Researcher: Which surface does this antibody Fv cover on its target, dolichyl-phosphate beta-D-mannosyltransferase from Mesangiospermae?

The target, possibly a single domain: MEKNKYSIIIPTFNERLNIALIVYLIFKHLRDVDFEIIVVDDGSPDDTQNVVKQLQQVYGEDYIVCISL

The starting Fv: VH: DVQLQESGPGLVKPSQSLSLTCSVTGYSGINVYAWSWIRQFPGNKLEWMGYIEFDGDKSFNPSLKSRFSITRDTSKNQFFLKLNSVTTEDTATYYCTRGYGHGTPFHFWGQGTSVTVSS VL: DIQLTQTTSSLSASLGDRVTISCRASQDVGKYLNWYQQKPDGTVKLLIYYISNLRSGVPSRFTASGSGRDYSLAISNLEQEDIATYFCQQGRSTPWTFGGGTKLEIK

The two are predicted to dock like this:
Amino acid sequence: MEKNKYSIIIPTFNERLNIALIVYLIFKHLRDVDFEIIVVDDGSPDDTQNVVKQLQQVYGEDYIVCISL
Amino acid sequence: DVQLQESGPGLVKPSQSLSLTCSVTGYSGINVYAWSWIRQFPGNKLEWMGYIEFDGDKSFNPSLKSRFSITRDTSKNQFFLKLNSVTTEDTATYYCTRGYGHGTPFHFWGQGTSVTVSS
Amino acid sequence: DIQLTQTTSSLSASLGDRVTISCRASQDVGKYLNWYQQKPDGTVKLLIYYISNLRSGVPSRFTASGSGRDYSLAISNLEQEDIATYFCQQGRSTPWTFGGGTKLEIK
Repeated sequence: MEKNKYSIIIPTFNERLNIALIVYLIFKHLRDVDFEIIVVDDGSPDDTQNVVKQLQQVYGEDYIVCISL
Repeated sequence: DVQLQESGPGLVKPSQSLSLTCSVTGYSGINVYAWSWIRQFPGNKLEWMGYIEFDGDKSFNPSLKSRFSITRDTSKNQFFLKLNSVTTEDTATYYCTRGYGHGTPFHFWGQGTSVTVSS
Repeated sequence: DIQLTQTTSSLSASLGDRVTISCRASQDVGKYLNWYQQKPDGTVKLLIYYISNLRSGVPSRFTASGSGRDYSLAISNLEQEDIATYFCQQGRSTPWTFGGGTKLEIK
């Protein structure tokens, strides 16, 4: 019987480097947890959405969802 | 698109050290990653040797018994393998790779460089 | 160390066929099972990661599945370009390890 699936919410404030690091650490350290990552983007002009799309392509679209405000 | 290229000597004598360079070109937009060395023996067996992360943290295959080291020069976009006290059993094709998370999956591979250890 | 066994070392098939390549792990690897293609010239690329996710640019005729200790890669509508050796790899625990490979030939 599987345990609960966890949603990890990452709010962004024009900090695409921080998003890539947080995602890296999640995949490195949360190996036994069934999770998804929800990135909340507030319409940032610093290419945050492009970084999230690249992260989806390397980590899997099943694991990273972006919500734009 | 990231490209990796291995370089170094193709022939090394037993008991000497093997040194290889991985040169990285191209851009991916993601600057949080890990670099690995992987080798393929005659007969196709693949062995992960170790990785160095973007921040310098390292992990090694215990099978290499401290003979292996990995370093990097971020100003040149290069990382390096050193394998001490080689024997003929170290004859292999050596690949450098780039991955995310804790180094796996191995998303990008170099073309490989053949190294023979022989007298 | 987690060992991966690909019991079929060589496989011969015809163009247009469907083939299945198996990989068995010595212990449960969860979702941390990946597949690589090595062409005859030695070049390697990631095909499938985390059991069943296709890498961008990989044809949809490649599929994969599995759970626990048993995993498989399927290739439909075989093409000449599929001549390669296929490796499974586990990312559950270090040292990262590979299967012994399955060489696919087209007759």

Modeller: It covers two helical stretches rich in aromatic and aliphatic side chains, plus a charged loop. All structures and outcomes here are computed, and none is measured in a laboratory. Binder residues carry H: or L: for the heavy or light chain, and target residues have no prefix. Numbering is sequential along each chain.

Researcher: With the starting Fv as the baseline, what do H:p.Gly29Val and L:p.Gly91Arg do?

Modeller: They are predicted to weaken binding. H:Gly29 grazes Gln54, and the backbone of L:Gly91 hydrogen-bonds to Arg31. An arginine there might repel Arg31, but the design has no reliable pose to show it.

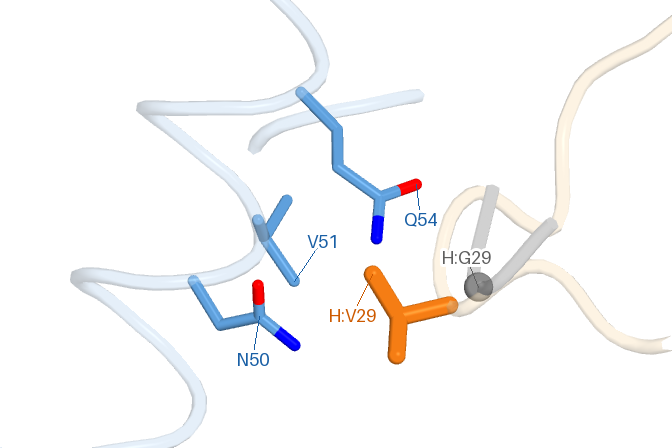
H:p.Gly29Val near Asn50, Val51 and Gln54, with the old side chain gray, the new one orange and target residues blue. The close-ups each come from a single predicted structure, whose polar contacts are dashed; the discussion ignores those that don't recur across predictions.

Researcher: What about H:p.Tyr33Arg with H:p.Gly101Ala?

Modeller: The predicted effect is strongly negative. In the baseline, H:Tyr33 brushes Tyr24, while the H:Gly101 backbone hydrogen-bonds to Tyr24 and Tyr59. Even a methyl group may crowd that spot, though the new pose is uncertain and either edit could be responsible.

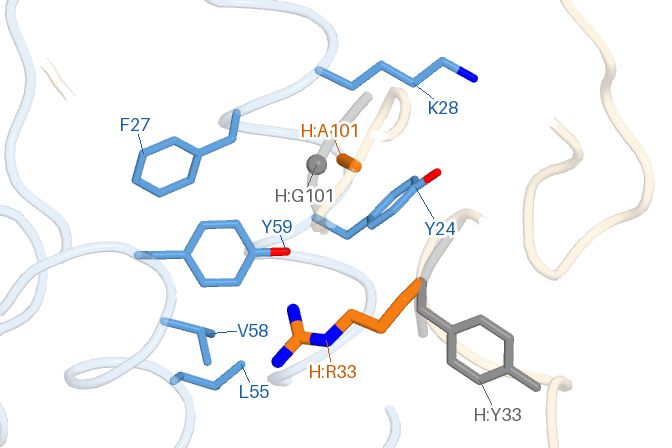
H:p.Gly101Ala and H:p.Tyr33Arg, laid onto the baseline pose, near Tyr24, Val58 and Tyr59.

Researcher: And H:p.Gly101Leu with L:p.Ser93Gln?

Modeller: This design comes out behind in the prediction. L:Ser93 has no stable target contact to lose, so suspicion falls on replacing the glycine, although again the design cannot be placed reliably.

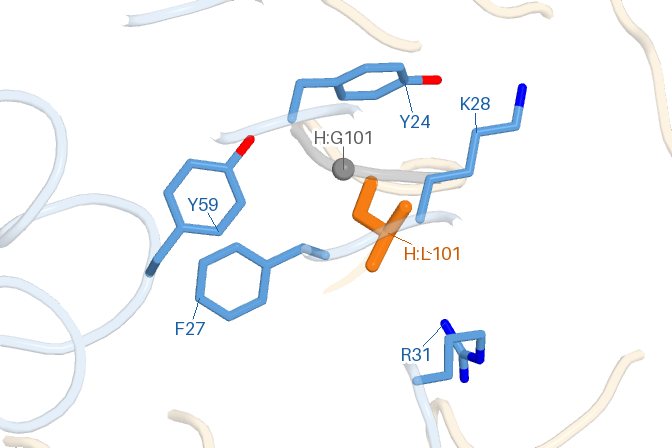
H:p.Gly101Leu among Tyr24, Phe27, Lys28, Arg31 and Tyr59.

Researcher: How do H:p.His107Trp and L:p.Arg92Thr fare?

Modeller: They are predicted to impair binding. The tryptophan rests against Gln57 and Val58 but lacks histidine's hydrogen bond to the Val58 backbone. The threonine gives up a salt bridge with Asp32 and a backbone hydrogen bond to Arg31. Gains elsewhere, including an H:Asp57 salt bridge with Lys28, apparently do not compensate.

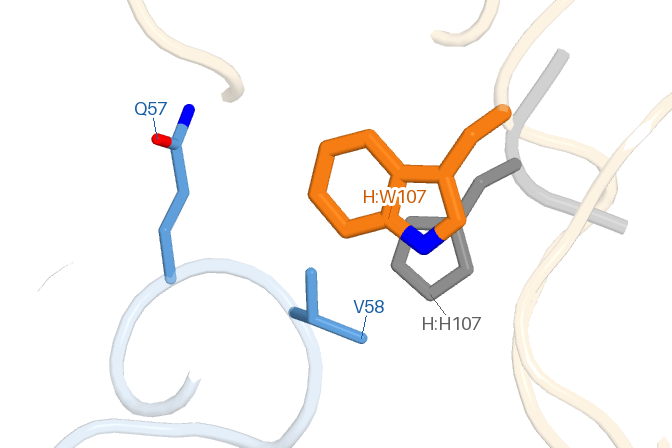
H:p.His107Trp beside Gln57 and Val58.

Researcher: What happens with H:p.Ala34Tyr and H:p.His102Tyr?

Modeller: The pair is predicted to improve binding and becomes the baseline. H:Tyr102, in CDR-H3, keeps histidine's contact with Lys28 and trades its hydrogen bond to Arg31 for packing. A larger ring plausibly suits the long carbon stems of those basic residues. H:Tyr34 makes no lasting contact, but its contribution cannot be separated.

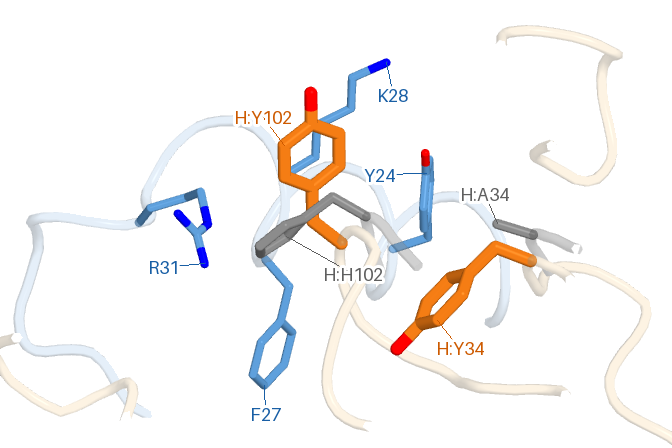
H:p.His102Tyr and H:p.Ala34Tyr with Tyr24, Phe27, Lys28 and Arg31.

Researcher: And H:p.Tyr34Ile with H:p.Thr104Asn?

Modeller: These are predicted to strengthen binding, and both carry forward. H:Ile34 sits against Tyr24, which the tyrosine does not engage. Where H:Thr104 only skims Arg31, H:Asn104 hydrogen-bonds to the Val58 backbone, a natural role for an amide. H:Tyr102 and L:Lys31 also gain contact with Phe27. Together these seem to outweigh contacts lost at Gln54, Leu55 and Tyr59.

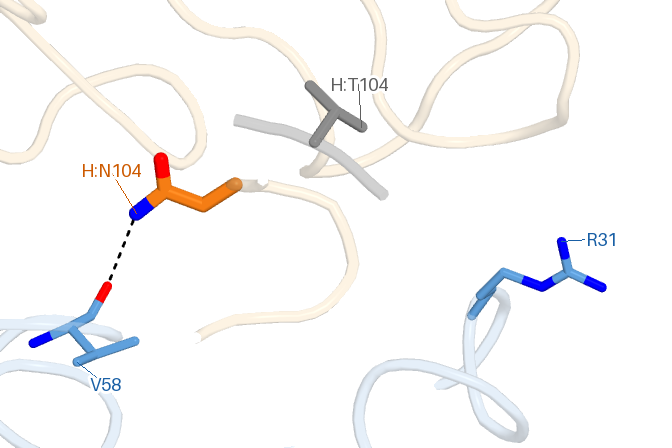
H:p.Thr104Asn with Arg31 and Val58.

Researcher: What do H:p.Asn31Lys and H:p.Tyr100Leu give?

Modeller: Their predicted effect is negative. H:Leu100 still meets Val58, but the backbone hydrogen bond to Tyr59 disappears, and H:Lys31 loses a faint contact with Leu17. The aromatic ring may help position CDR-H3.

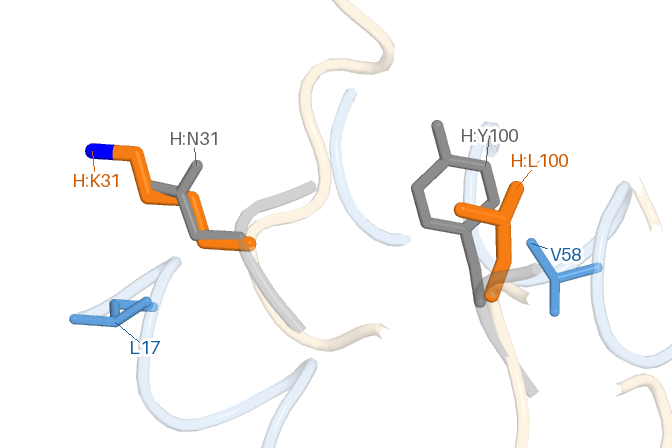
H:p.Tyr100Leu and H:p.Asn31Lys with Leu17 and Val58.

Researcher: How about H:p.Tyr51Val, H:p.Gly101Ser, H:p.Asn104Thr and L:p.Tyr32Phe together?

Modeller: They are predicted to diminish binding. Two hydrogen bonds to the target backbone vanish, from H:Asn104 to Val58 and from L:Tyr32 to Phe27, the latter presumably because phenylalanine lacks the hydroxyl. H:Val51 loses a marginal contact with Lys28. H:Ser101 does lean on Tyr59, but the missing bonds may matter more.

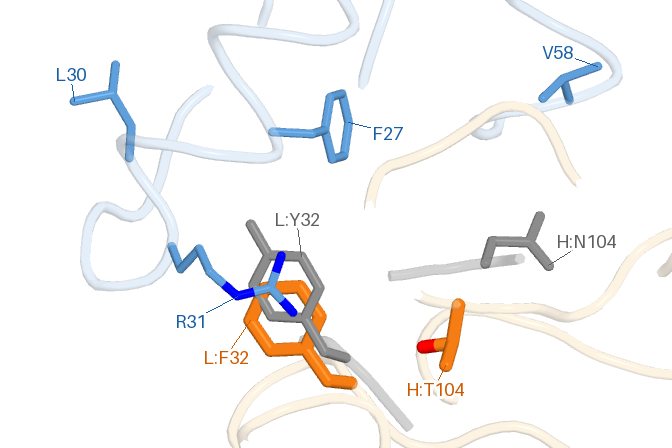
L:p.Tyr32Phe and H:p.Asn104Thr with Phe27, Leu30, Arg31 and Val58.

Researcher: And H:p.Gly29Val with H:p.Ile30Leu?

Modeller: Predicted binding is essentially unchanged, so the baseline stays. H:Val29 settles against Val51 and Gln54, and H:Leu30 reaches Leu55 as well as Gln54. The contacts do not explain why this extra packing brings no gain.

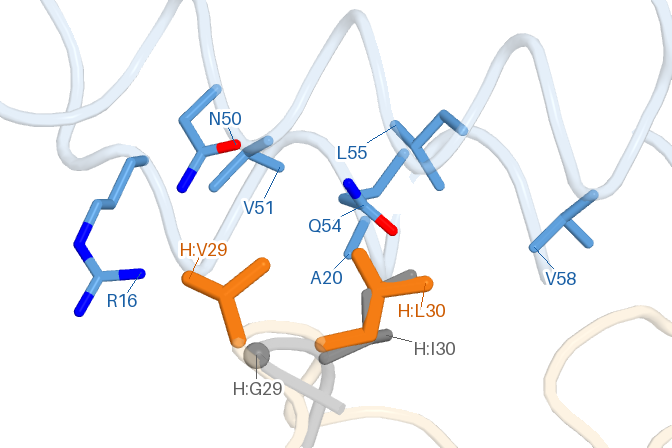
H:p.Ile30Leu and H:p.Gly29Val near Val51, Gln54 and Leu55.

Researcher: What of H:p.Ile30Leu, H:p.Asn31Asp, H:p.Lys58Ile and L:p.Lys31Arg?

Modeller: This design comes out ahead in the prediction and is the new baseline. L:Arg31 keeps lysine's packing against Phe27, Phe35 and Tyr63, adding a salt bridge with Asp34 and a hydrogen bond to the Phe35 backbone. Its broad guanidinium group seems suited to this aromatic patch with an acidic edge. H:Leu30 adds contact with Leu55 and a backbone hydrogen bond to Gln54. H:Asp31 only grazes Asn18, and H:Ile58 has no steady partner. No single edit can take the credit.

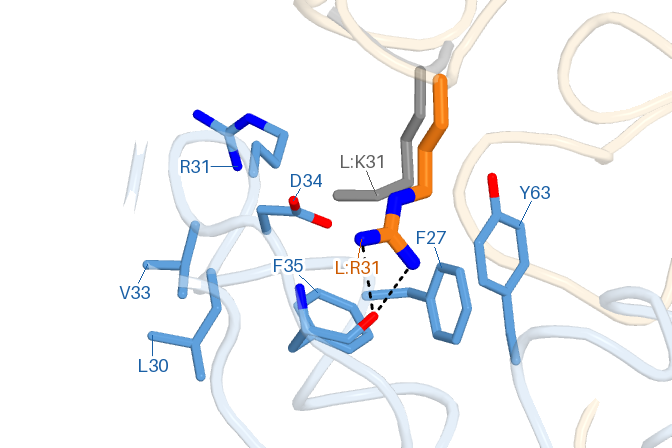
L:p.Lys31Arg near Phe27, Asp34, Phe35 and Tyr63.

Researcher: How does H:p.Gly29Val do alongside L:p.Arg55Tyr?

Modeller: The combination is predicted to weaken binding sharply. H:Val29 presses on Gln54, while H:Leu30 loses its backbone bond there and L:Tyr49 loses packing with Gln57. Neither L:Arg55 nor L:Tyr55 steadily contacts the target, so any effect from that edit is probably indirect.

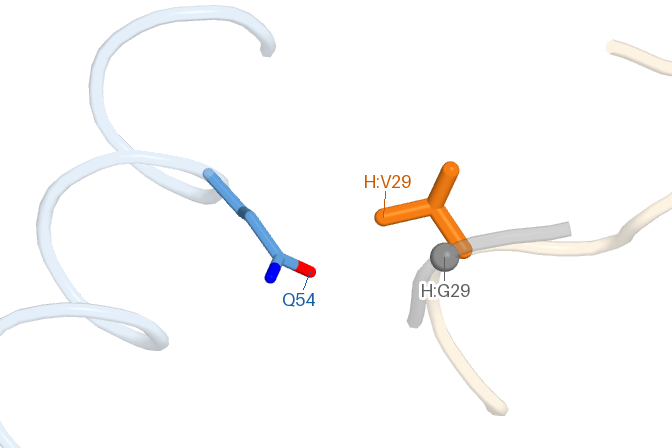
H:p.Gly29Val beside Gln54.

Researcher: And H:p.Gly29Val with H:p.Gly99Ala?

Modeller: That design falls far behind in the prediction. H:Val29 again meets Gln54, and the bonds from H:Leu30 to Gln54 and H:Asn104 to Val58 are lost. H:Ala99, like the glycine, has no stable contact but might reshape CDR-H3. Since the valine also appears in a neutral design, its cost may depend on context, or the accompanying edits may be responsible.

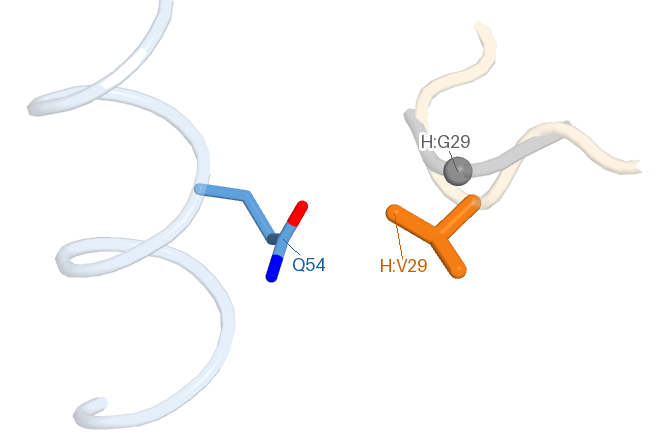
H:p.Gly29Val and the target's Gln54.

Researcher: What about L:p.Arg55Tyr with L:p.Trp96Tyr?

Modeller: They are predicted to impair binding. Neither position holds a target contact before or after, yet the same H:Leu30 and H:Asn104 bonds disappear, along with L:Tyr49 packing against Gln57. The original residues may support the binding loops or the pairing of the chains.

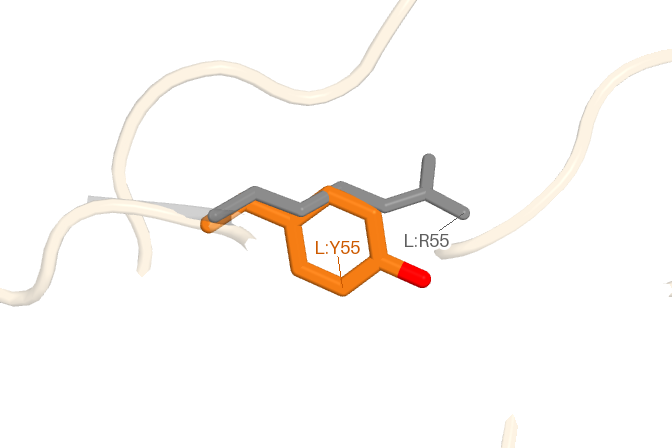
L:p.Arg55Tyr, with no target residue close enough to draw.

Researcher: What follows from H:p.Gly29Thr, H:p.Tyr51Trp, H:p.Tyr102Ala and L:p.Tyr32Trp?

Modeller: The predicted effect is strongly negative. H:Tyr102 spans Tyr24, Phe27 and Lys28, whereas alanine reaches only Lys28, probably leaving a gap. L:Trp32 bonds to the backbone of Arg31 instead of Phe27. H:Thr29 gains a hydrogen bond to Gln54 as H:Leu30 loses its own, and H:Trp51 finds no steady partner.

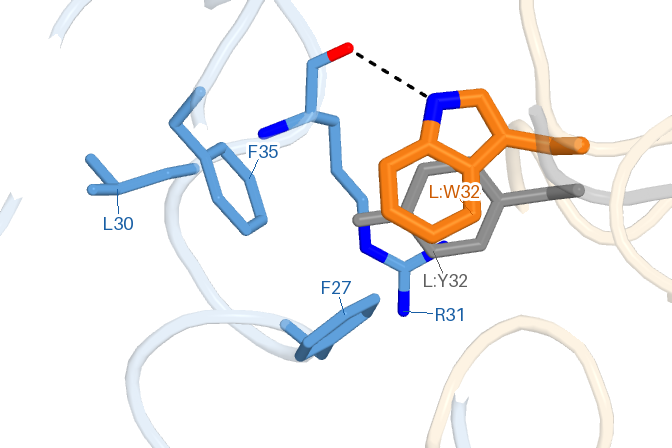
L:p.Tyr32Trp with Phe27, Leu30, Arg31 and Phe35.

Researcher: And H:p.Tyr51Trp, H:p.Tyr100Val, L:p.Tyr32Gly and L:p.Asn53Asp?

Modeller: They are predicted to diminish binding greatly. Glycine forfeits the hold of L:Tyr32 on Phe27 and Arg31, and neighbouring L:Arg31 loses its salt bridge with Asp34, which may explain much of the drop. H:Val100 still contacts Val58, H:Trp51 again engages nothing, and L:Asp53 remains peripheral, losing a faint contact with acidic Glu61.

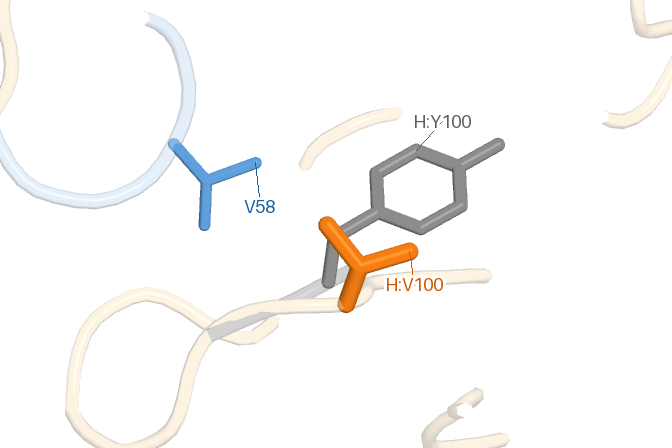
H:p.Tyr100Val beside Val58.

Researcher: Which design is best overall?

Modeller: The standing baseline, which differs from the start by H:p.Ile30Leu, H:p.Asn31Asp, H:p.Ala34Ile, H:p.Lys58Ile, H:p.His102Tyr, H:p.Thr104Asn and L:p.Lys31Arg. It comes out far ahead of the start in the prediction, with moderate confidence in its modelled interface.

Its sequences: VH: DVQLQESGPGLVKPSQSLSLTCSVTGYSGLDVYIWSWIRQFPGNKLEWMGYIEFDGDISFNPSLKSRFSITRDTSKNQFFLKLNSVTTEDTATYYCTRGYGYGNPFHFWGQGTSVTVSS VL: DIQLTQTTSSLSASLGDRVTISCRASQDVGRYLNWYQQKPDGTVKLLIYYISNLRSGVPSRFTASGSGRDYSLAISNLEQEDIATYFCQQGRSTPWTFGGGTKLEIK

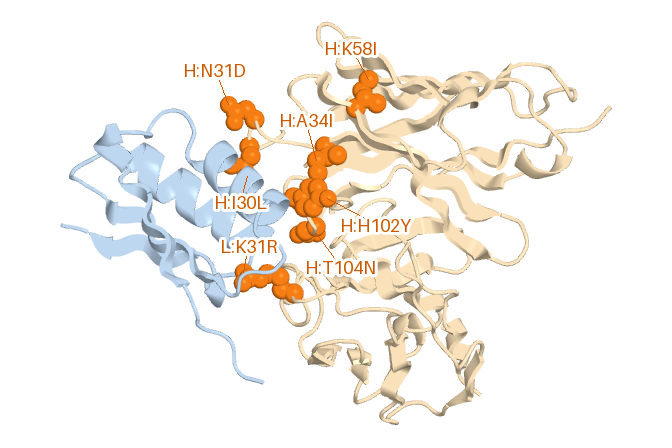
The whole final complex, with the target pale blue, the binder pale orange and side chains that differ from the start as orange spheres.

Researcher: What does this target want from a binder?

Modeller: The predictions favor hydrophobic cover on the helices: an aromatic H:Tyr102 across Tyr24, Phe27 and Lys28, H:Tyr100 on Val58, and aliphatic H:Leu30, H:Val32 and H:Ile34 against Leu55, Leu21 and Tyr24. They also favor hydrogen-bond donors that reach the target backbone, as H:Asn104 and L:Tyr32 do, and complementary charges, with H:Glu53 at Lys28, L:Arg31 at Asp34 and L:Arg92 at Asp32.

Because the edits come in groups, each preference is an inference. With that caution, the predictions argue against enlarging H:Gly99, H:Gly101 or L:Gly91, shrinking the interface tyrosines, or replacing L:Arg55 and L:Trp96 just because they lack target contacts. No design that adds a side chain at H:Gly29 is predicted to gain, so extra packing counts for little unless the rest of the interface benefits too.